# Nanobody changes against an Archaeoglobales CASTOR ACT domain-containing protein

Target, a CASTOR ACT domain-containing protein from Archaeoglobales: MIEFVGEEIEIHPERFAVVKLRSLPDVNYVAVVRNKYYEVVMPEKELVKLEKFVECETGYRLITLDINVPLDVVGYISKVSSALANAKVPILILSLYTDRILVKEEFLDKALSVLKELGFKVRR

Starting nanobody, numbered sequentially along the chain: QVQLVESGGGLVRTGGSLRLSCAASGSGSDIDIAKWYRQAPGLQREWIATILSTGATGYASSVEGRFTGSRENEETVYLYLNNLEPEDTAVYYCEVIFKGQRRSYWGQGTQVTVSS

Co-folded model of the target and the binder:
């Protein structure tokens, strides 16, 4: 079984928004998924730069999982997401080279409790 | 259930000031994001201001320094229009996203007319 003892997480201090846009603006964003629209994750403060958006959801916190395993390791993200689901913590997963999770502010403490139970340590 | 009402438009002299209001009422009417737009006759609707739940604001260059957006409370935002010029004549609209929702709601628009 994959164990996360000694693996660290970073809790970003800013609040984030998830925004659906027709065009990609010049803002400081952390993730973009291009579909029919641009689905963008950005710090909430960047919203004042947007003239238009299709949809916007605020109140997210960003957690980075500092996991030192190969990209082809089976089951690690499944273990994390299952534990959070069992605790009824809704998440959005942003995973490529860097694994990151968005949780609503009201679920942050519960998410951290779950991650600590899995063996993660909070950096900062 | 939720109602959004704009007010404060009217006729004013060049150099004058107005305060526009965008007020929400009903269950679930706490404003998360408010934006102000205007549309002059024959022109496209123009974004002019954004007000976040934190009170942070952003403005279009055409109005920066003259217009000020603010939050009065969870359900009401204002747009202060100062040093008005005839070119500011337009219908002014608010667009809001309420907390817990993703889609926006629009006010009916309020006419601002600036005479020389």
């Amino acid at each position: 079984m994959i164990e996360f003892v000694g693996e660290e997480i970073e809790i970003h201090p800013e609040r984030f928004a998830v925004v659906k846009l027709r065009s990609l603006p010049d803002v400081n964003y952390v993730a973009v998924v291009r579909n029919k629209y641009y689905e963008v994750v950005m710090p909430e403060k960047e919203l004042v730069k947007l003239e238009k958006f299709v949809e916007c959801e605020t109140g997210y916190r960003l957690i980075t999982l500092d996991i030192n395993v190969p990209l082809d390791v089976v089951g690690y993200i499944s273990k994390v997401s299952s534990a959070l689901a069992n605790a009824k913590v809704p998440i959005l997963i942003l995973s490529l080279y860097t694994d990151r999770i968005l949780v609503k502010e009201e679920f942050l403490d519960k998410a951290l409790s779950v991650l600590k139970e899995l063996g993660f340590k909070v950096r900062r | 259930q939720v109602q959004l009402v704009e007010s404060g438009g009217g006729l004013v002299r060049t150099g004058g000031s107005l305060r526009l209001s965008c007020a929400a009422s009903g269950s679930g009417s706490d404003i998360d994001i408010a934006k102000w737009y205007r549309q002059a006759p024959g022109l496209q609707r123009e974004w002019i201001a954004t007000i976040l739940s934190t009170g942070a604001t952003g403005y279009a260059s055409s109005v920066e320094g003259r217009f000020t957006g603010s939050r009065e409370n969870e359900e009401t935002v204002y747009l202060y229009l100062n040093n008005l010029e005839p070119e500011d004549t337009a219908v002014y609209y608010c667009e809001v996203i309420f907390k817990g929702q993703r889609r926006s709601y629009w006010g009916q628009g309020t006419q601002v007319t600036v005479s020389s």

All structures, and all verdicts on whether a change helped binding, hurt it or left it alone, were computed rather than measured.

## Thr50Asp and Thr57Arg

Both changes fell in the binder's CDR2, where Thr50 rested against the target's Val48 and Thr57 only grazed it. The candidate ranked far below the starting design. No reliable binding pose emerged. Placing charges beside a nonpolar valine may have been costly, but the effects of the two changes could not be separated.

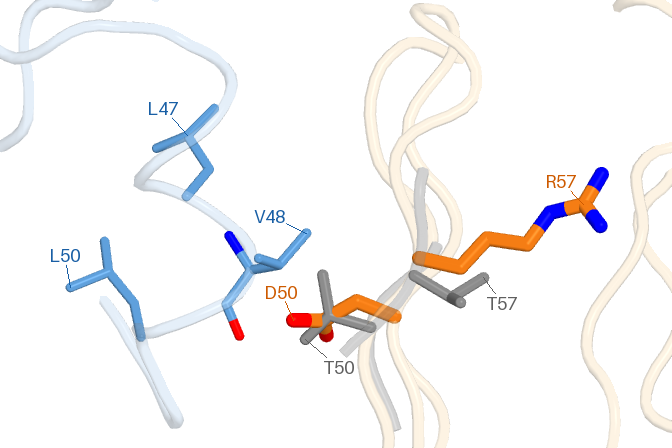
Thr50Asp and Thr57Arg near target Leu47, Val48 and Leu50, with old side chains in gray, new ones in orange and target residues in blue. Here and below, any dashes link polar atoms that lie close in one sampled model; the description keeps to bonds found in a majority of the models.

## Leu52Gln

The binder's Leu52, also in CDR2, lay against Leu47 and Val48 on a target helix. With glutamine there, predicted binding was sharply reduced. The complex could not be modelled with confidence, probably because a polar amide was a poor partner for these hydrophobic side chains.

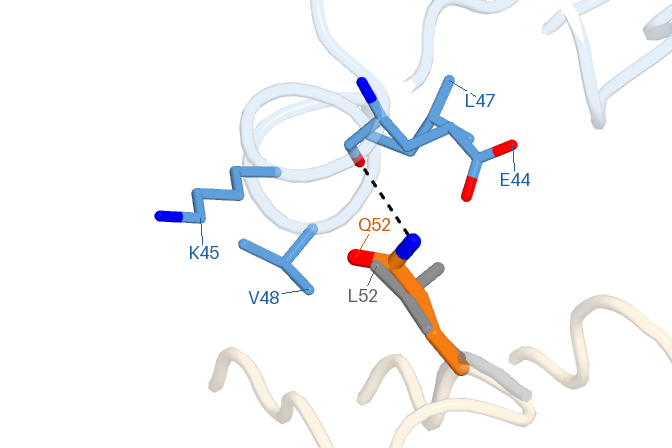
Leu52Gln beside target Glu44, Lys45, Leu47 and Val48.

## Ala56Ser

Ala56 in CDR2 made only glancing contact with the target's Val48. Serine left predicted binding essentially unchanged, and the starting sequence remained the working design. The new residue brushed Val48 just as lightly, so its hydroxyl apparently had little to gain or disturb.

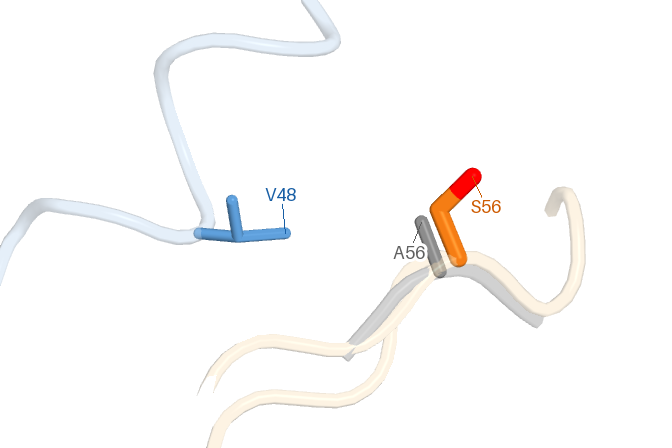
Ala56Ser near target Val48.

## Leu52Met and Ile97Trp

This candidate replaced the binder's Leu52, which touched target Leu47 and Val48, and Ile97 in CDR3, which touched target Phe53. It scored above the working design, and both changes were carried forward. Met52 kept the leucine's partners and also reached Glu44, while Trp97 stayed against Phe53. A flexible nonpolar chain on the helix and a broad ring beside the phenylalanine could each have improved the fit, but neither was tested alone.

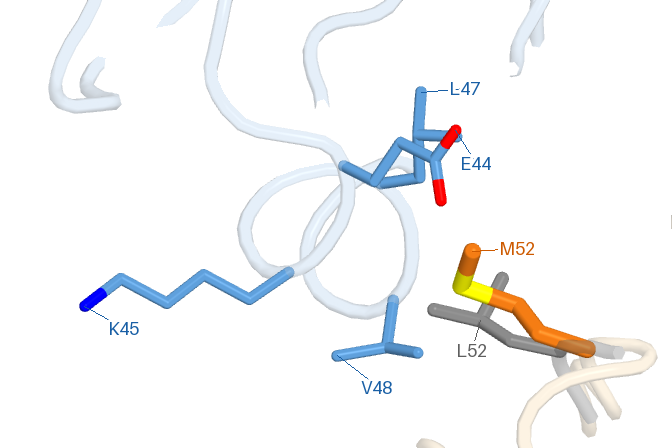
Leu52Met beside target Glu44, Lys45, Leu47 and Val48.

## Ile33Met

In the working design, Ile33 of CDR1 leaned on the target's Phe53. The methionine candidate ranked lower. Met33 held Phe53 and added Leu47, and the binder's Arg102 gained a salt bridge to Glu57. However, binder Tyr37 lost its hydrogen bond to the Glu51 backbone, Met52 left Glu44, and Arg102 fitted less closely against Glu55. The longer side chain may have unsettled its neighbors.

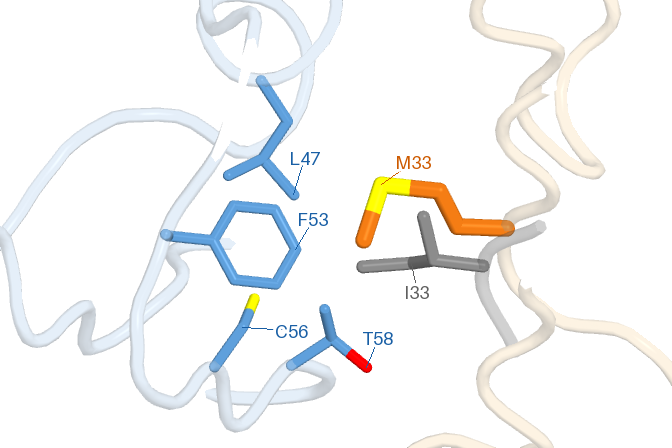
Ile33Met among target Leu47, Phe53, Cys56 and Thr58.

## Arg103Ser

Arg103 in CDR3 lay along the target's Glu55 and formed a salt bridge with it. The candidate scored about level with the working design and was not adopted. Ser103 hardly reached Glu55, and the neighboring Arg102 switched its salt bridge from Glu55 to Glu57. Charge pairing with Glu55 therefore seemed dispensable.

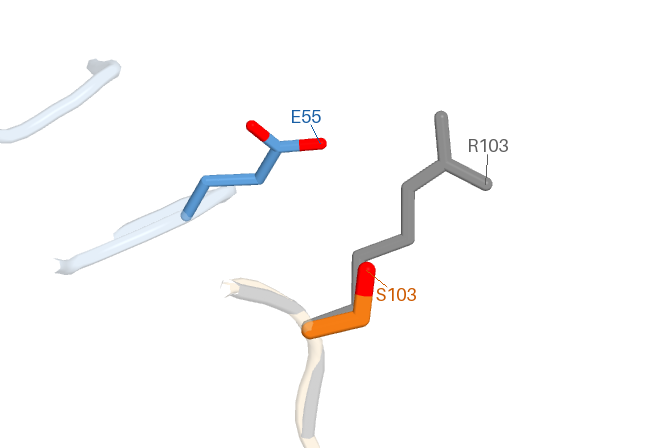
Arg103Ser near target Glu55.

## Gly58Ala and Arg102Tyr

The binder's Gly58 in CDR2 skimmed target Val48. Arg102 in CDR3 touched Glu55 and Glu57, formed a salt bridge with Glu55, and shared a backbone hydrogen bond with Cys56. Together, the changes were predicted to diminish binding.

Ala58 settled against Val48, and Tyr102 kept the Glu55 contact and the backbone bond, but had no salt bridge or Glu57 contact. Tyr37's bond to Glu51 and Met52's contact with Glu44 also disappeared. Removing a positive charge beside the acidic strand was a plausible cause, though the alanine may have contributed.

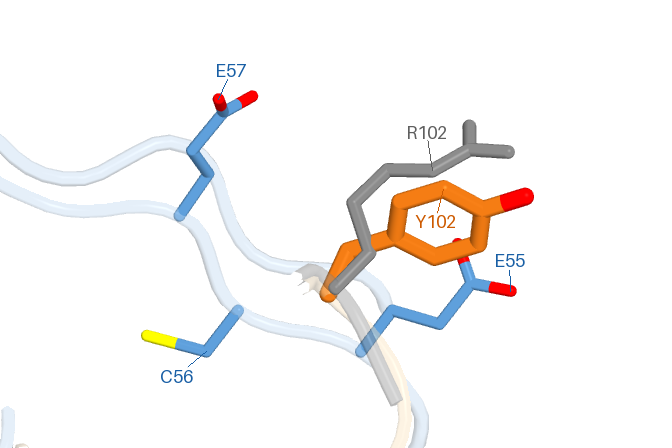
Arg102Tyr alongside target Glu55, Cys56 and Glu57.

## Thr50Ile

By this stage, the binder's Thr50 had just a faint contact with target Leu50. Isoleucine ranked worse than the working design. It sat against Val48, and Arg102 gained a salt bridge to Glu57, but Tyr37 lost its bond to the Glu51 backbone. The extra bulk may have shifted the binder enough to outweigh the nonpolar contact.

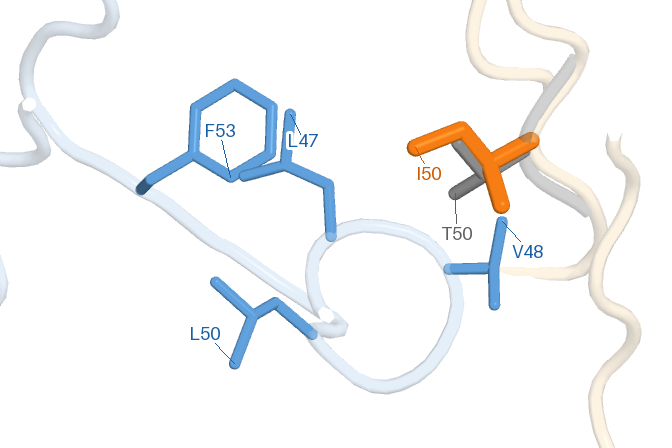
Thr50Ile near target Leu47, Val48, Leu50 and Phe53.

## Ala56Leu

Here the binder's Ala56, with its marginal touch on target Val48, became leucine. Predicted binding improved, and the candidate became the working design. Leu56 extended to Glu44 and Lys45, probably covering the nonpolar stems of these charged side chains, which alanine and serine were too short to reach.

Elsewhere, binder Ile33 gained contact with Thr58, and Arg102 traded its Glu55 salt bridge for one with Glu57. Tyr37's bond to Glu51 was lost here too, so that loss alone was a poor guide to the outcome.

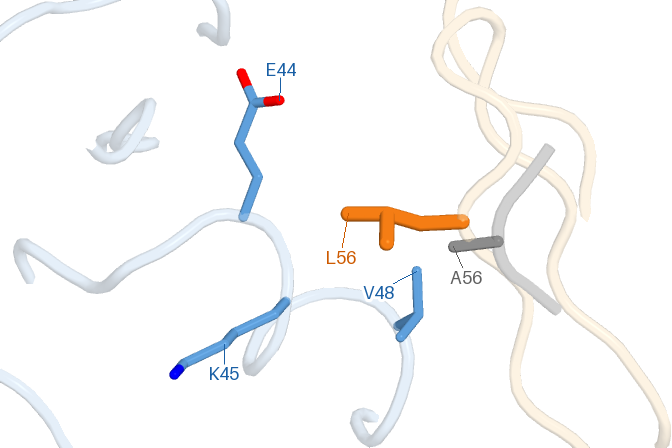
Ala56Leu near target Glu44, Lys45 and Val48.

## Ile33Tyr

The binder's Ile33 now nestled against target Phe53, Cys56 and Thr58. Tyrosine scored below the working design. It touched the same residues, but binder Asp32 drew back from Thr58 and Arg102 from Glu55. As with methionine, a longer side chain seemed to cost contacts elsewhere.

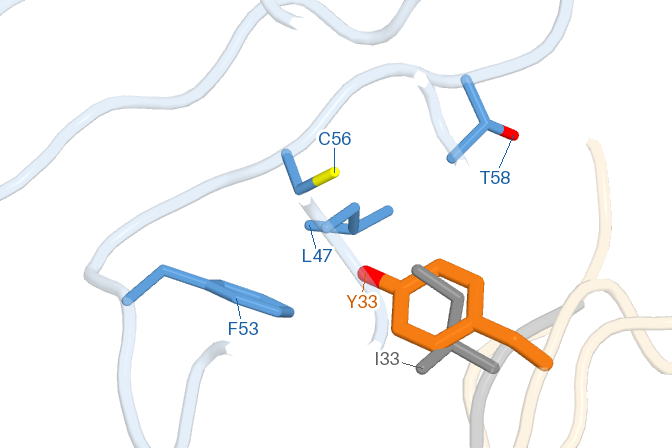
Ile33Tyr among target Leu47, Phe53, Cys56 and Thr58.

## Asp32Tyr

Asp32 in CDR1 sat against the target's Thr58 and hydrogen-bonded to it. The candidate ranked much lower. Tyr32 still touched Thr58 but made no hydrogen bond, while Ile33 lost Thr58 and Leu56 lost Glu44. Tyr37 regained its Glu51 bond and met Lys52, without making up the difference. The ring likely both removed a polar anchor and crowded the site.

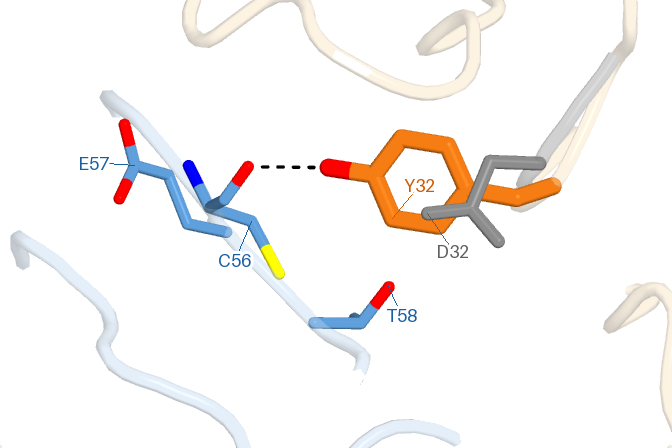
Asp32Tyr near target Cys56, Glu57 and Thr58.

## Met52Trp

The binder's Met52 lay across target Glu44, Leu47 and Val48. Tryptophan was predicted to diminish binding greatly. No dependable pose was found. Since leucine and methionine were accommodated and glutamine was not, this site appeared to need a nonpolar side chain slimmer than a rigid indole.

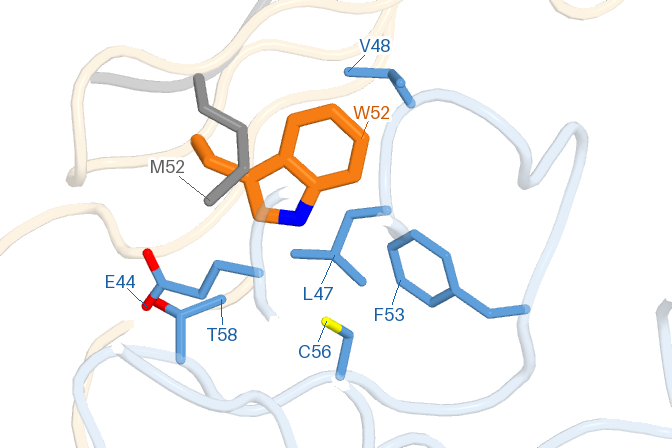
Met52Trp with target Glu44, Leu47, Val48, Phe53, Cys56 and Thr58.

## Asp32Gly

This change removed the binder side chain that touched and hydrogen-bonded to target Thr58. Predicted binding was reduced. Gly32 had no lasting target contact, and Leu56 slipped off Glu44, although Ile33 picked up Leu47 and Trp97 picked up Cys56. Glycine and tyrosine both gave up the Thr58 bond, suggesting that it mattered. Tyrosine's bulk might explain its larger penalty.

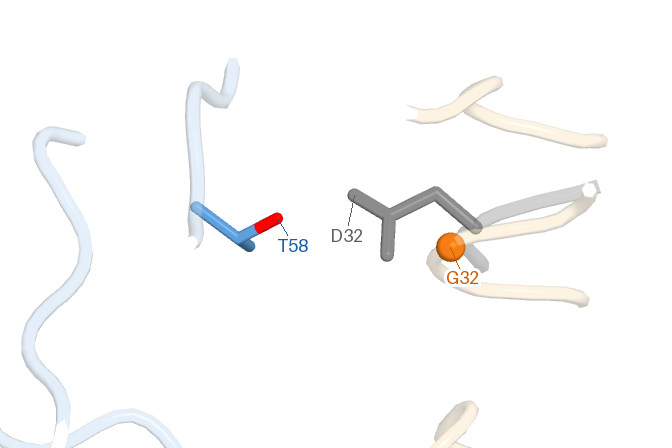
Asp32Gly near target Thr58.

## Lys35Phe

Lys35 in CDR1 hydrogen-bonded to the backbone of target Leu50 and Glu51 and lay against Phe53. The phenylalanine candidate scored far below the working design. Phe35 kept the Phe53 contact but could not donate hydrogen bonds to the loop's carbonyls, the likeliest reason for the drop.

Binder Asp32 and Ile33 also pulled back from Thr58, and Leu56 from Glu44. Tyr37's restored bond to Glu51 and new Glu55 interactions from Trp97 and Arg102 did not compensate.

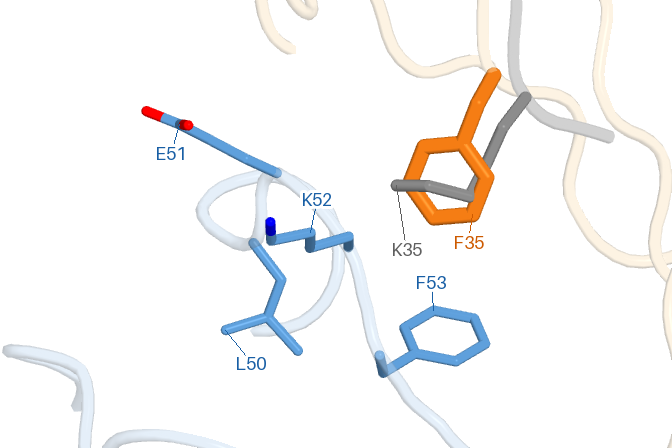
Lys35Phe beside target Leu50, Glu51, Lys52 and Phe53.

## Ser104Ala

Ser104 in CDR3 had no consistent contact with the target. Alanine ranked higher and was carried into the working design. It made no steady contact either, but binder Tyr37 recovered its bond to the Glu51 backbone and Trp97 reached Glu55, while Ile33 lost Phe53. An indirect effect on the shape of CDR3 was possible, but the contacts gave no clear explanation.

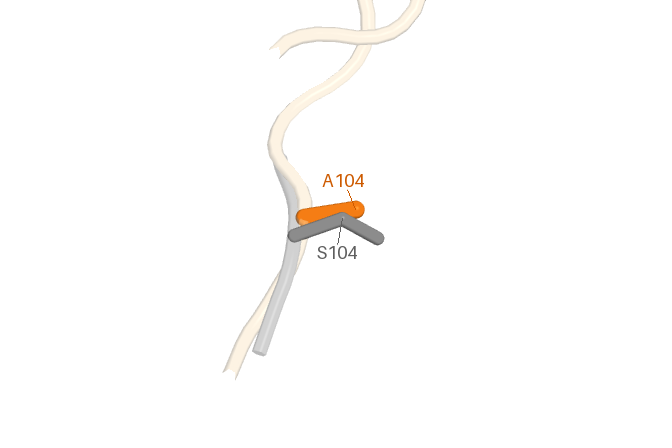
Ser104Ala, with no target residue close enough to be drawn.

## Leu56Asn and Trp97Leu

The binder's Leu56 covered target Glu44 and Lys45, and Trp97 lay against Phe53 and Glu55. With both replaced, the candidate ranked far worse. Asn56 only brushed Lys45 and Val48, while Leu97 touched Phe53 and Cys56.

Binder Lys35 lost its bond to Glu51 and Met52 lost a contact with Thr58, although Arg102 bonded to the Cys56 backbone and Arg103 paired with Glu55. Reduced nonpolar coverage at both sites probably hurt, in unknown proportions.

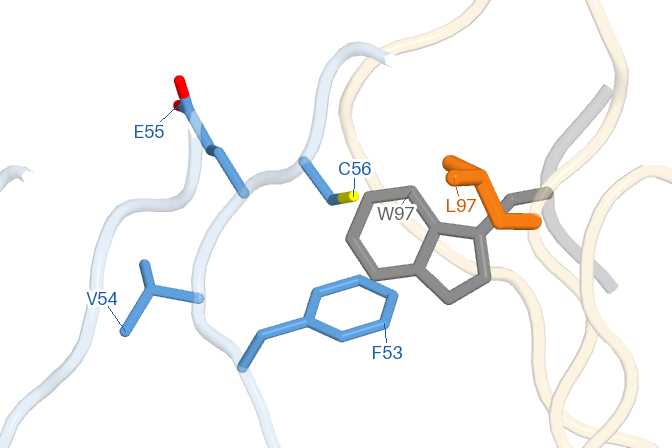
Trp97Leu beside target Phe53, Val54, Glu55 and Cys56.

## Final design

The best design combined Leu52Met, Ala56Leu, Ile97Trp and Ser104Ala. It ranked far above the start, and its interface was predicted with moderate confidence.

Final sequence: QVQLVESGGGLVRTGGSLRLSCAASGSGSDIDIAKWYRQAPGLQREWIATIMSTGLTGYASSVEGRFTGSRENEETVYLYLNNLEPEDTAVYYCEVWFKGQRRAYWGQGTQVTVSS

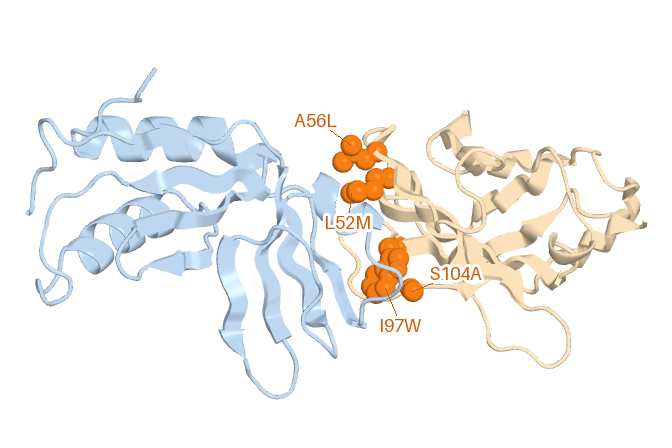
The whole final complex, with the target in pale blue, the binder in pale orange and side chains that differ from the start as orange spheres.

## What the predictions favored

Against the target helix from Glu44 to Val48, the predictions favored nonpolar side chains of moderate size: methionine or leucine at binder position 52 and leucine at 56. Glutamine and tryptophan at 52 were strongly disfavored. Thr50 did better than isoleucine, and the charged pair at 50 and 57 fared very poorly.

Around the target's Leu50–Phe53 loop, they favored Lys35 as a hydrogen-bond donor to the backbone, with framework Tyr37 and Trp47 meeting Glu51. Trp97 appeared to suit Phe53, though it was only changed alongside other positions. Near target Thr58, they preferred hydrogen-bonding Asp32 to tyrosine or glycine, and compact Ile33 to methionine or tyrosine.

At the acidic strand, the predictions tentatively supported keeping Arg102, which ended up paired with Glu57, while Arg103 was replaceable. Alanine was preferred to serine at 104, away from the contact surface. Overall, they favored extending nonpolar coverage where there was room, and disfavored adding bulk at snug positions or giving up the hydrogen bonds of Asp32 and Lys35.